# Substitutions in a minibinder against an MmcQ/YjbR family protein

Our target is an MmcQ/YjbR family DNA-binding protein from Weissella: MNKTDKLQPLQEMAIAYANSLPGAKAYWRDDWETYYFDIMGKMFGIVHDNVITLKNDPYINTELREQFPFIIPGYHMNKQHWNSIVVDKNEFPDDGVKKLIHDSYDLVVKNMSKKQQAELQLRIDLGQL

We start from this 86-residue minibinder: DEEYEALLSPEGFKAHAGKILGVLDLLDDDESVLDGYSPETQAAFKEFREIVNANPKATISQVRKLLESLGLLRAIYELMKKYIDQ

Co-folded model of the target and the binder:
Amino acid sequence: MNKTDKLQPLQEMAIAYANSLPGAKAYWRDDWETYYFDIMGKMFGIVHDNVITLKNDPYINTELREQFPFIIPGYHMNKQHWNSIVVDKNEFPDDGVKKLIHDSYDLVVKNMSKKQQAELQLRIDLGQL
Amino acid sequence: DEEYEALLSPEGFKAHAGKILGVLDLLDDDESVLDGYSPETQAAFKEFREIVNANPKATISQVRKLLESLGLLRAIYELMKKYIDQ
């Protein structure tokens, strides 16, 4: 995927939403050829090709794949921890996709060190997003 | 192994960038994937992660050179095959 490739509307929404979360940034990594959802240097999502790839609890990931054919094991990622939404087949409303993005963000933040969580909170309080 | 040999070149390593990113994330989340490796290899991975975490703008070329200098290219390939390609 090149940076100039046209993003699908759902992918544009996902990038914008991820970028809006407290302390988060969503940006193109030229050398890695993907959009990277970043919180304090940790990845909570990626956008490339025809997918949005997000982290979640392995049990929830399994349940989602069993219920929804447009949810597949995380493309190029550990399949227990990551699922991919196949964008052109997605049937979730935007708020459903946003919830999954927010869940990924929350999971990654929860697993940070206490020091990193305190630094994140300071950045949010000072408006340094 | 032709796929492993490809990782030794800058071009072949870059062609696997998505899977390499997946392995790097795996290492951040679950160090138990390293339990089957020697203490020396586990220590090398710890050093690798400290350097990468201190350098968030590291390029694919810099990551490859670091892995090579620490003797970790084979281990990265093995983790990719076991956890990413499956």
């Amino acid at each position: 995927m090149n940076k100039t490739d046209k993003l699908q509307p759902l992918q544009e929404m996902a990038i914008a939403y991820a970028n809006s979360l407290p302390g988060a940034k969503a940006y193109w990594r030229d050398d890695w050829e993907t959009y990277y959802f970043d919180i304090m240097g940790k990845m909570f999502g990626i956008v490339h090709d025809n997918v949005i790839t997000l982290k979640n609890d392995p049990y929830i990931n399994t349940e989602l794949r069993e219920q929804f054919p447009f949810i597949i094991p995380g493309y190029h990622m550990n399949k227990q921890h990551w699922n991919s939404i196949v964008v052109d087949k997605n049937e979730f409303p935007d708020d459903g996709v946003k919830k999954l993005i927010h869940d990924s963000y929350d999971l990654v933040v929860k697993n940070m060190s206490k020091k990193q969580q305190a630094e994140l909170q300071l950045r949010i309080d000072l408006g340094q997003l | 192994d032709e796929e492993y040999e490809a990782l030794l070149s800058p071009e072949g390593f870059k062609a696997h960038a998505g899977k390499i990113l997946g392995v790097l994330d795996l290492l951040d989340d679950d160090e138990s994937v390293l339990d089957g490796y020697s203490p020396e290899t586990q220590a090398a991975f710890k050093e690798f992660r400290e350097i990468v975490n201190a350098n968030p703008k590291a390029t694919i070329s810099q990551v490859r050179k670091l892995l090579e200098s620490l003797g970790l290219l084979r281990a990265i390939y093995e983790l990719m095959k076991k956890y990413i390609d499956q």

Let's look at the site. The binder's helix 3 lies against the target's W32, M43, K55, H76, M77 and W82. Its helix 6 meets target D31 and W32, and its tail reaches the target loop running from H76 to K79. Every structure and outcome here is a model's prediction, and none comes from an experiment.

Each variant is built on, and compared with, the best design so far, which we call the working design.

## Y83H

Y83H is predicted to leave binding about the same. Tyrosine and histidine alike only graze target N78 from helix 7. The backbone hydrogen bond between binder I84 and target K79 disappears at no evident cost, and we keep the starting design.

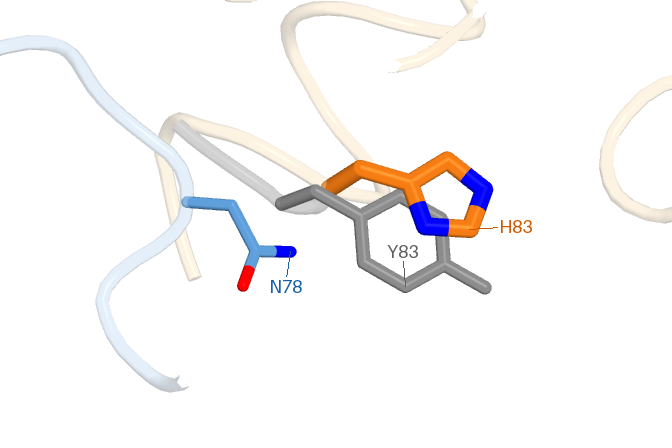
Y83H beside target N78, with the old side chain gray, the new one orange and the target blue. The close-ups each come from a single predicted structure, whose polar contacts are dashed; the description keeps to bonds found in a majority of the models.

## I60A

I60A brings neither a predicted gain nor a loss. At this helix 6 position, alanine preserves the backbone hydrogen bond to target D31 and the contacts with D31 and W32. Isoleucine stays, though its full bulk seems unnecessary.

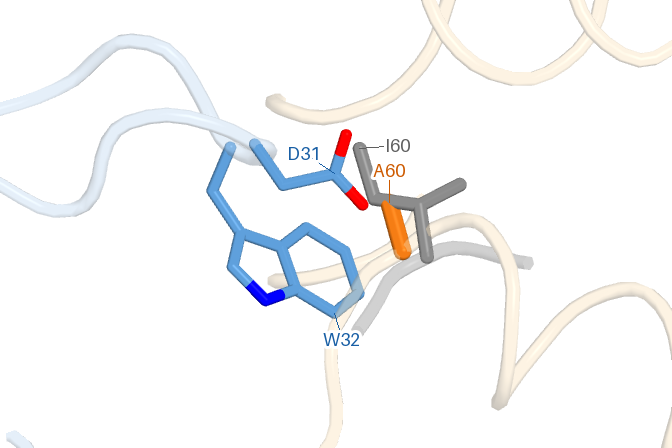
I60A with target D31 and W32.

## K19Y, G22Y and L26Q

Together, K19Y, G22Y and L26Q are predicted to destabilize the complex severely. These helix 3 positions originally rest against or skim target H76, M77 and N78, but the variant cannot be placed reliably. Tyrosine replacing glycine might crowd that loop, although we cannot single out one substitution.

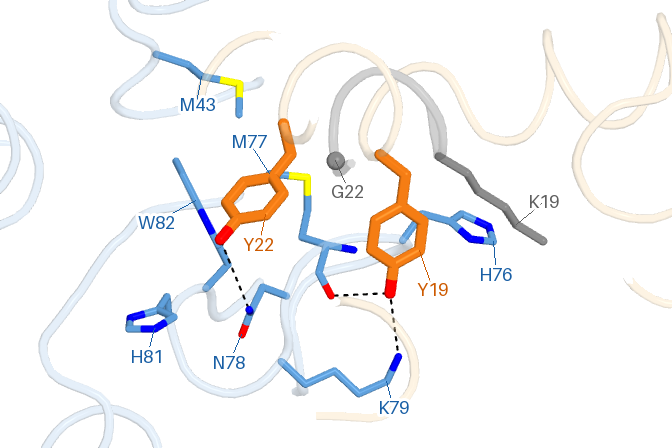
G22Y and K19Y with target residues including H76, M77 and N78.

## K19E

With K19E, predicted binding holds steady. Glutamate leans on target H76 just as lysine does, which suggests that the sign of the charge matters little at this spot on helix 3.

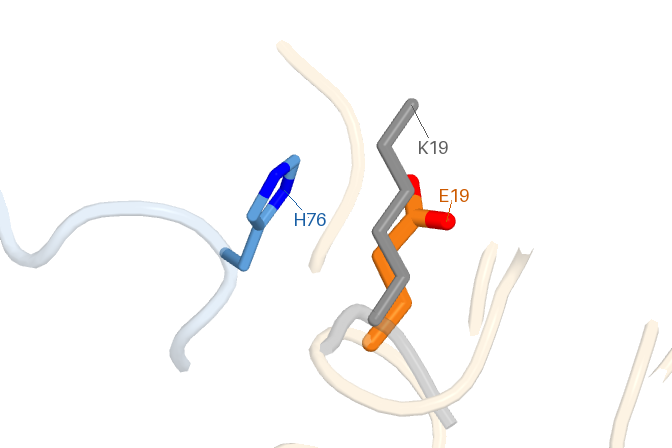
K19E next to target H76.

## A17Q and D25K

The pair A17Q and D25K is predicted to diminish binding. In the working design, binder A17 touches target W32, while binder D25 forms a salt bridge with target K55 and a hydrogen bond to W82. The variant has no dependable bound arrangement. Repulsion between the new lysine and K55 is plausible, but A17Q may contribute.

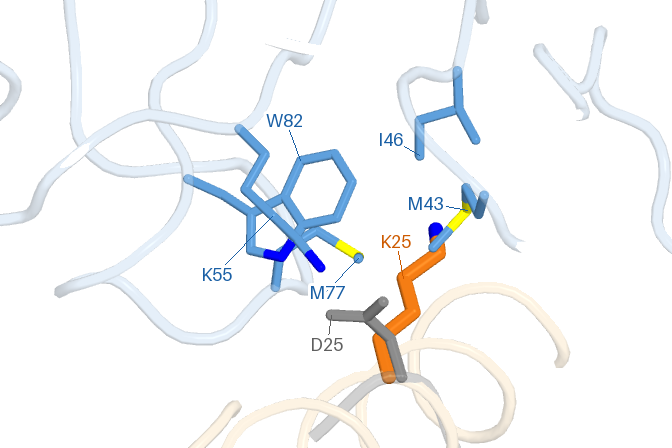
D25K, laid onto the earlier design's pose, with target M43, I46, K55, M77 and W82.

## A17P and G18L

Combining A17P and G18L in helix 3 is predicted to stabilize the complex. Proline keeps alanine's contact with target W32. Where glycine only skims target H76, leucine reaches T34, H48 and H76. Filling that space probably helps, though proline's share is unknown. Both substitutions enter the working design.

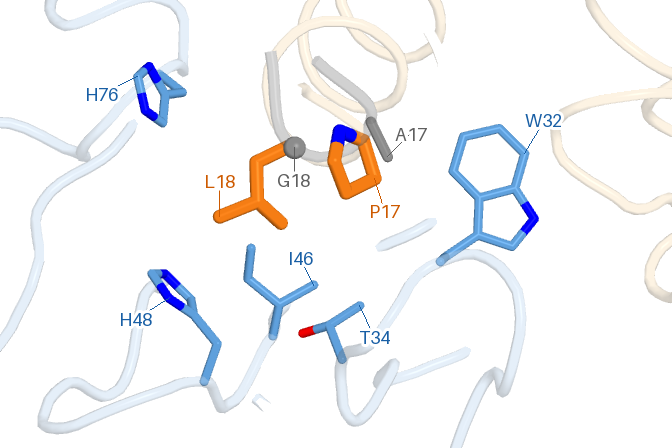
G18L and A17P with target W32, T34, I46, H48 and H76.

## A58L

A58L leaves predicted stability essentially unchanged. This loop alanine brushes target R29 and W32, and leucine brushes only W32, so the added hydrophobic bulk appears to find nothing to grip.

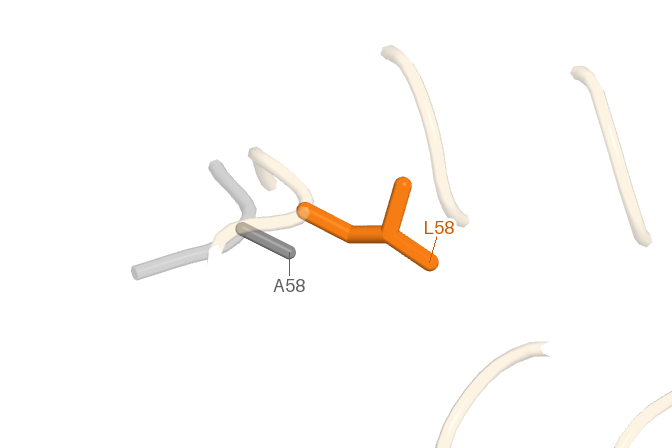
A58L, with no target residue close enough to draw.

## A58F and I84Q

A58F with I84Q is predicted to be neutral. Phenylalanine hardly reaches target W32. In the binder's tail, glutamine exchanges isoleucine's packing against target H76, M77 and N78 for a hydrogen bond to the H76 backbone, possibly an even trade. Neither substitution is kept.

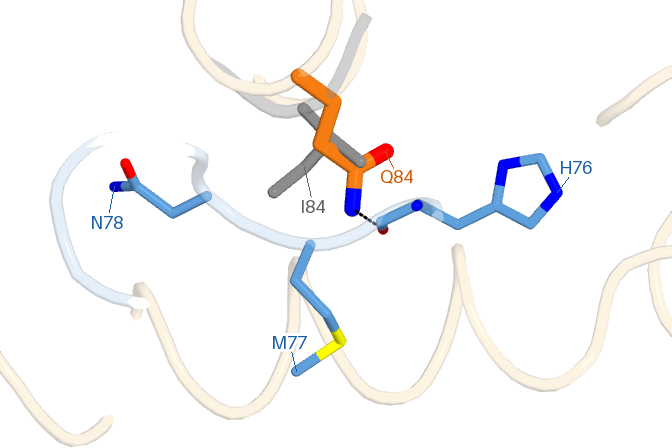
I84Q with target H76, M77 and N78.

## P17I and L26S

P17I and L26S give a predicted loss. Isoleucine still meets target W32, and serine turns a glancing contact with target N78 into a hydrogen bond. Elsewhere, however, binder I20 and T59 lose their respective contacts with target W32 and D31. A poorer fit there may outweigh the new bond.

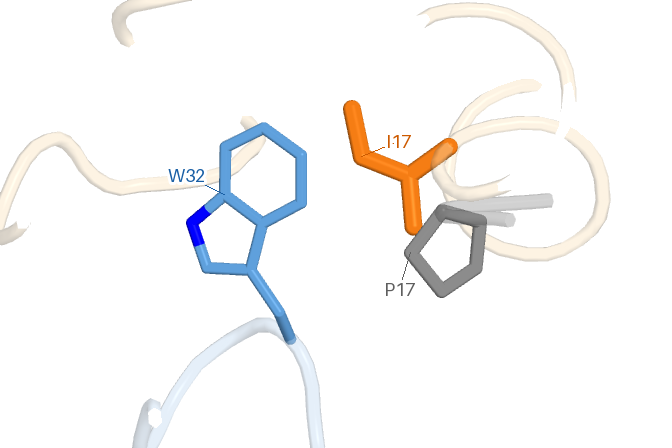
P17I beside target W32.

## D28E

For D28E, we see no appreciable change in predicted binding. The longer glutamate reaches from helix 3 to form a salt bridge with target K42, which aspartate only grazes here. An added salt bridge need not pay off, and aspartate remains.

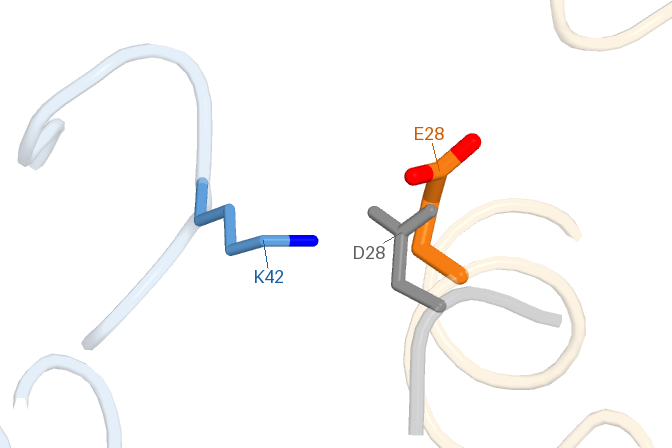
D28E with target K42.

## I60F and V63I

I60F and V63I, both in helix 6, are predicted to destabilize the complex. Their contacts with target D31 and W32 persist and so do not explain the result. Both side chains grow, making crowding a possibility.

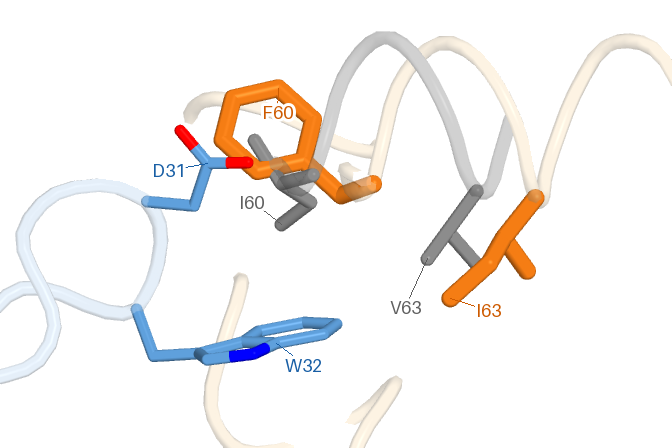
I60F and V63I with target D31 and W32.

## L24F, D25W and D29Y

L24F, D25W and D29Y produce a large predicted loss. Binder L24 ordinarily touches target W32, and both aspartates pair with target K55. With aromatics at these helix 3 positions, the binder's placement becomes uncertain. Lost charge pairing and excess bulk could each be responsible.

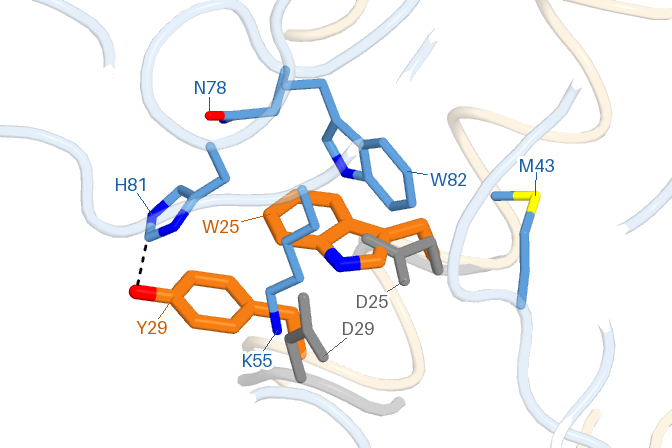
D25W and D29Y with target M43, K55, N78, H81 and W82.

## L26W

L26W is predicted neither to boost nor to diminish binding. Like leucine, tryptophan makes only passing contact with target N78, suggesting a tolerant edge position. Binder L18 loses touch with target T34, and binder I84 with N78, without a clear penalty.

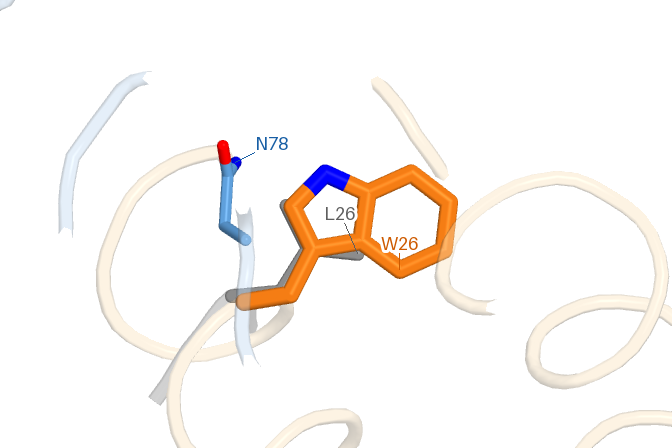
L26W near target N78.

## D25F

On its own, D25F is predicted to diminish binding. Phenylalanine lies against target Y36 and M43 but gives up the salt bridge to K55 and the hydrogen bond to W82. Binder D29 picks up a hydrogen bond to W82, apparently without making up the difference. We can infer that this spot prefers a carboxylate to an aromatic ring.

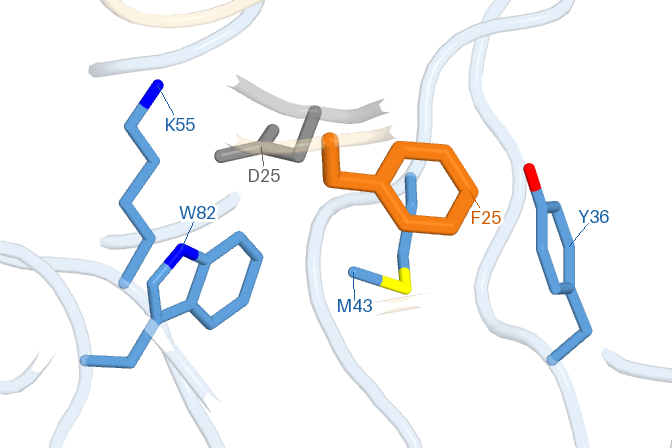
D25F with target Y36, M43, K55 and W82.

## I60V

I60V is predicted to boost binding and joins the working design. Valine retains the backbone hydrogen bond to target D31 and the packing against D31 and W32, so the contacts offer no explanation. Since alanine is neutral and phenylalanine belongs to a losing pair, a compact branched side chain may simply fit best.

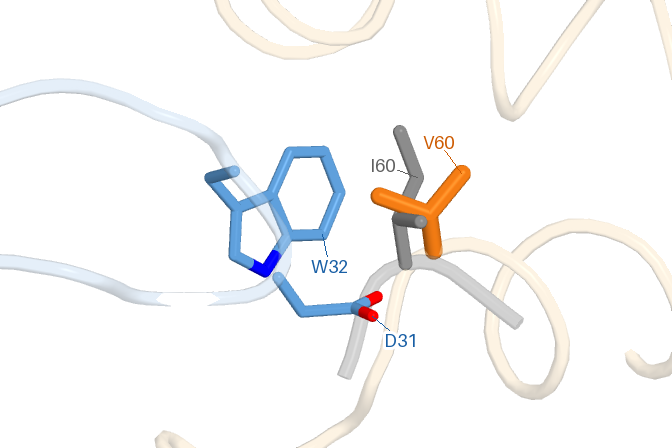
I60V with target D31 and W32.

## D28L

D28L comes out as a predicted loss. In the current working design, binder D28 does form a salt bridge with target K42, whereas leucine makes no lasting target contact. Recall that glutamate is tolerated: the negative charge seems to matter more than the length.

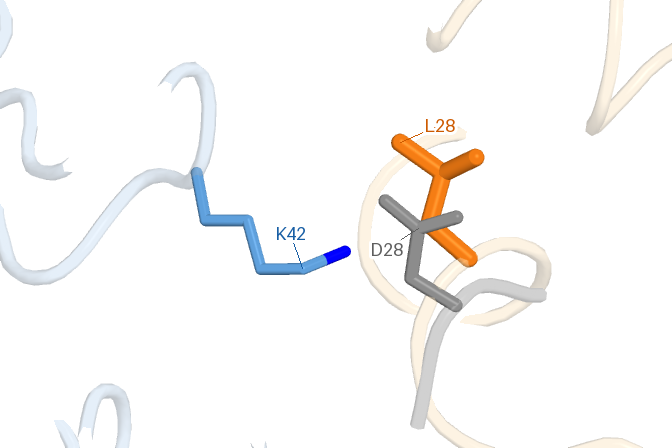
D28L near target K42.

## E50D

E50D, in helix 5, is predicted to stabilize the complex, and we carry it forward. Neither glutamate nor the shorter aspartate touches the target consistently, so the contacts leave this gain unexplained.

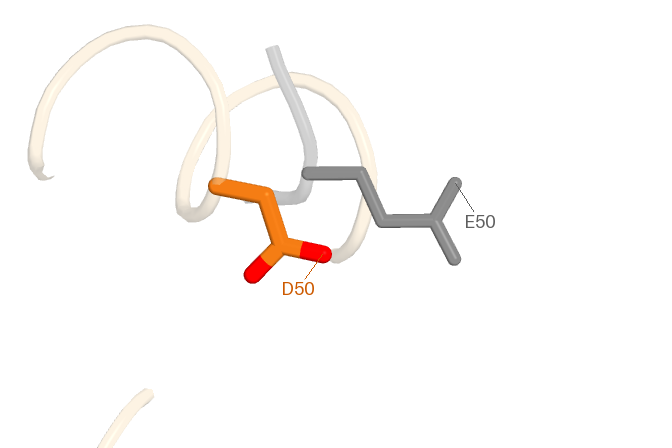
E50D, with no target residue near enough to show.

## H16N

H16N is predicted to diminish binding. Neither side chain at this loop position engages the target steadily. Binder P56 loses a backbone hydrogen bond to target R29, while binder P17 and L24 gain contacts with target E33 and W32, respectively. The effect may be indirect, and histidine stays.

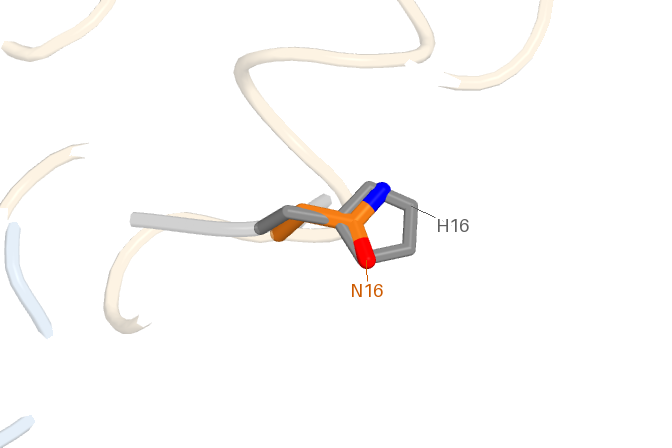
H16N, with no target residue within drawing range.

## D29T, T59M and K65E

D29T, T59M and K65E yield a predicted gain, and all three are kept. Threonine replaces the salt bridge to target K55 with a hydrogen bond and nestles against K55 and H81. Methionine maintains the binder loop's contact with target D31, and position 65 in helix 6 stays off the interface.

Elsewhere, binder P56 gains contact with target Y27 and binder Y83 gains a backbone hydrogen bond to target N78, while binder I84 loses one to target K79. We cannot divide the credit among the substitutions.

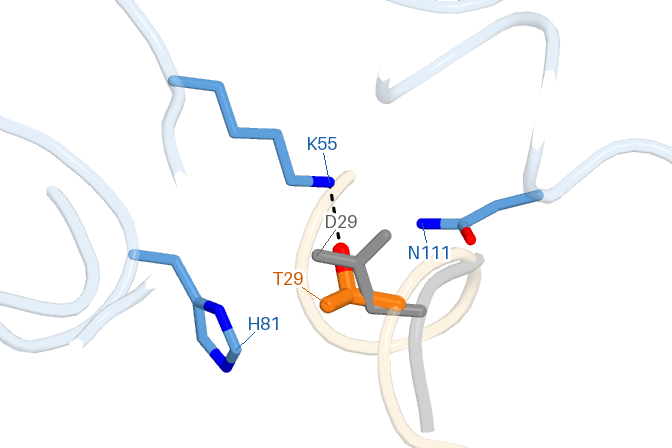
D29T with target K55, H81 and N111.

## The final design

The best design overall carries A17P, G18L, D29T, E50D, T59M, I60V and K65E. It represents a large predicted gain over the start, with a confidently modelled interface.

Here is its sequence: DEEYEALLSPEGFKAHPLKILGVLDLLDTDESVLDGYSPETQAAFKEFRDIVNANPKAMVSQVRELLESLGLLRAIYELMKKYIDQ

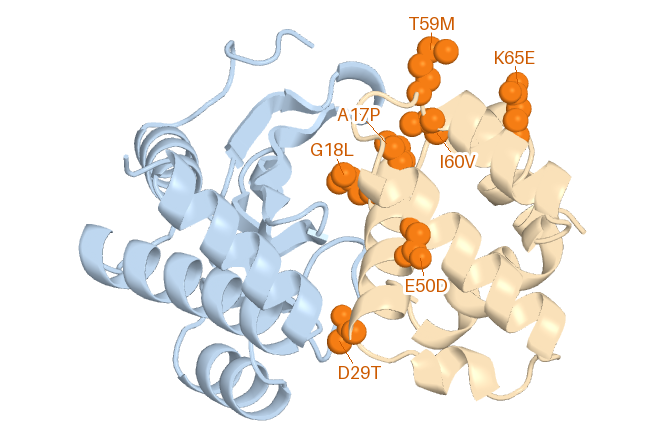
The whole final complex, with the target pale blue, the binder pale orange and side chains that differ from the start as orange spheres.

## What this target wants

So what do the predictions favor? Helix 3 carries much of the interface. Around target W32, they favor nonpolar side chains: binder P17, I20 and L21, joined from helix 6 by compact V60 and V63, with the backbone of position 60 bonded to target D31. They also favor binder L18, introduced together with P17, spanning target T34, H48 and H76.

Opposite the target's lysines, they favor polar partners: aspartate at binder position 25 for K55 and nearby W82, and either acid at 28 for K42. Position 29 can meet K55 with threonine, at least alongside T59M and K65E.

The predictions argue against hydrophobic replacements for the acids at 25 and 28. Less certainly, because the substitutions come in groups, they disfavor lysine at 25, several new aromatics along helix 3, extra bulk at 60 and 63, and P17I with L26S. They also prefer histidine to asparagine at 16 and aspartate to glutamate at 50, so even positions without steady target contact deserve attention.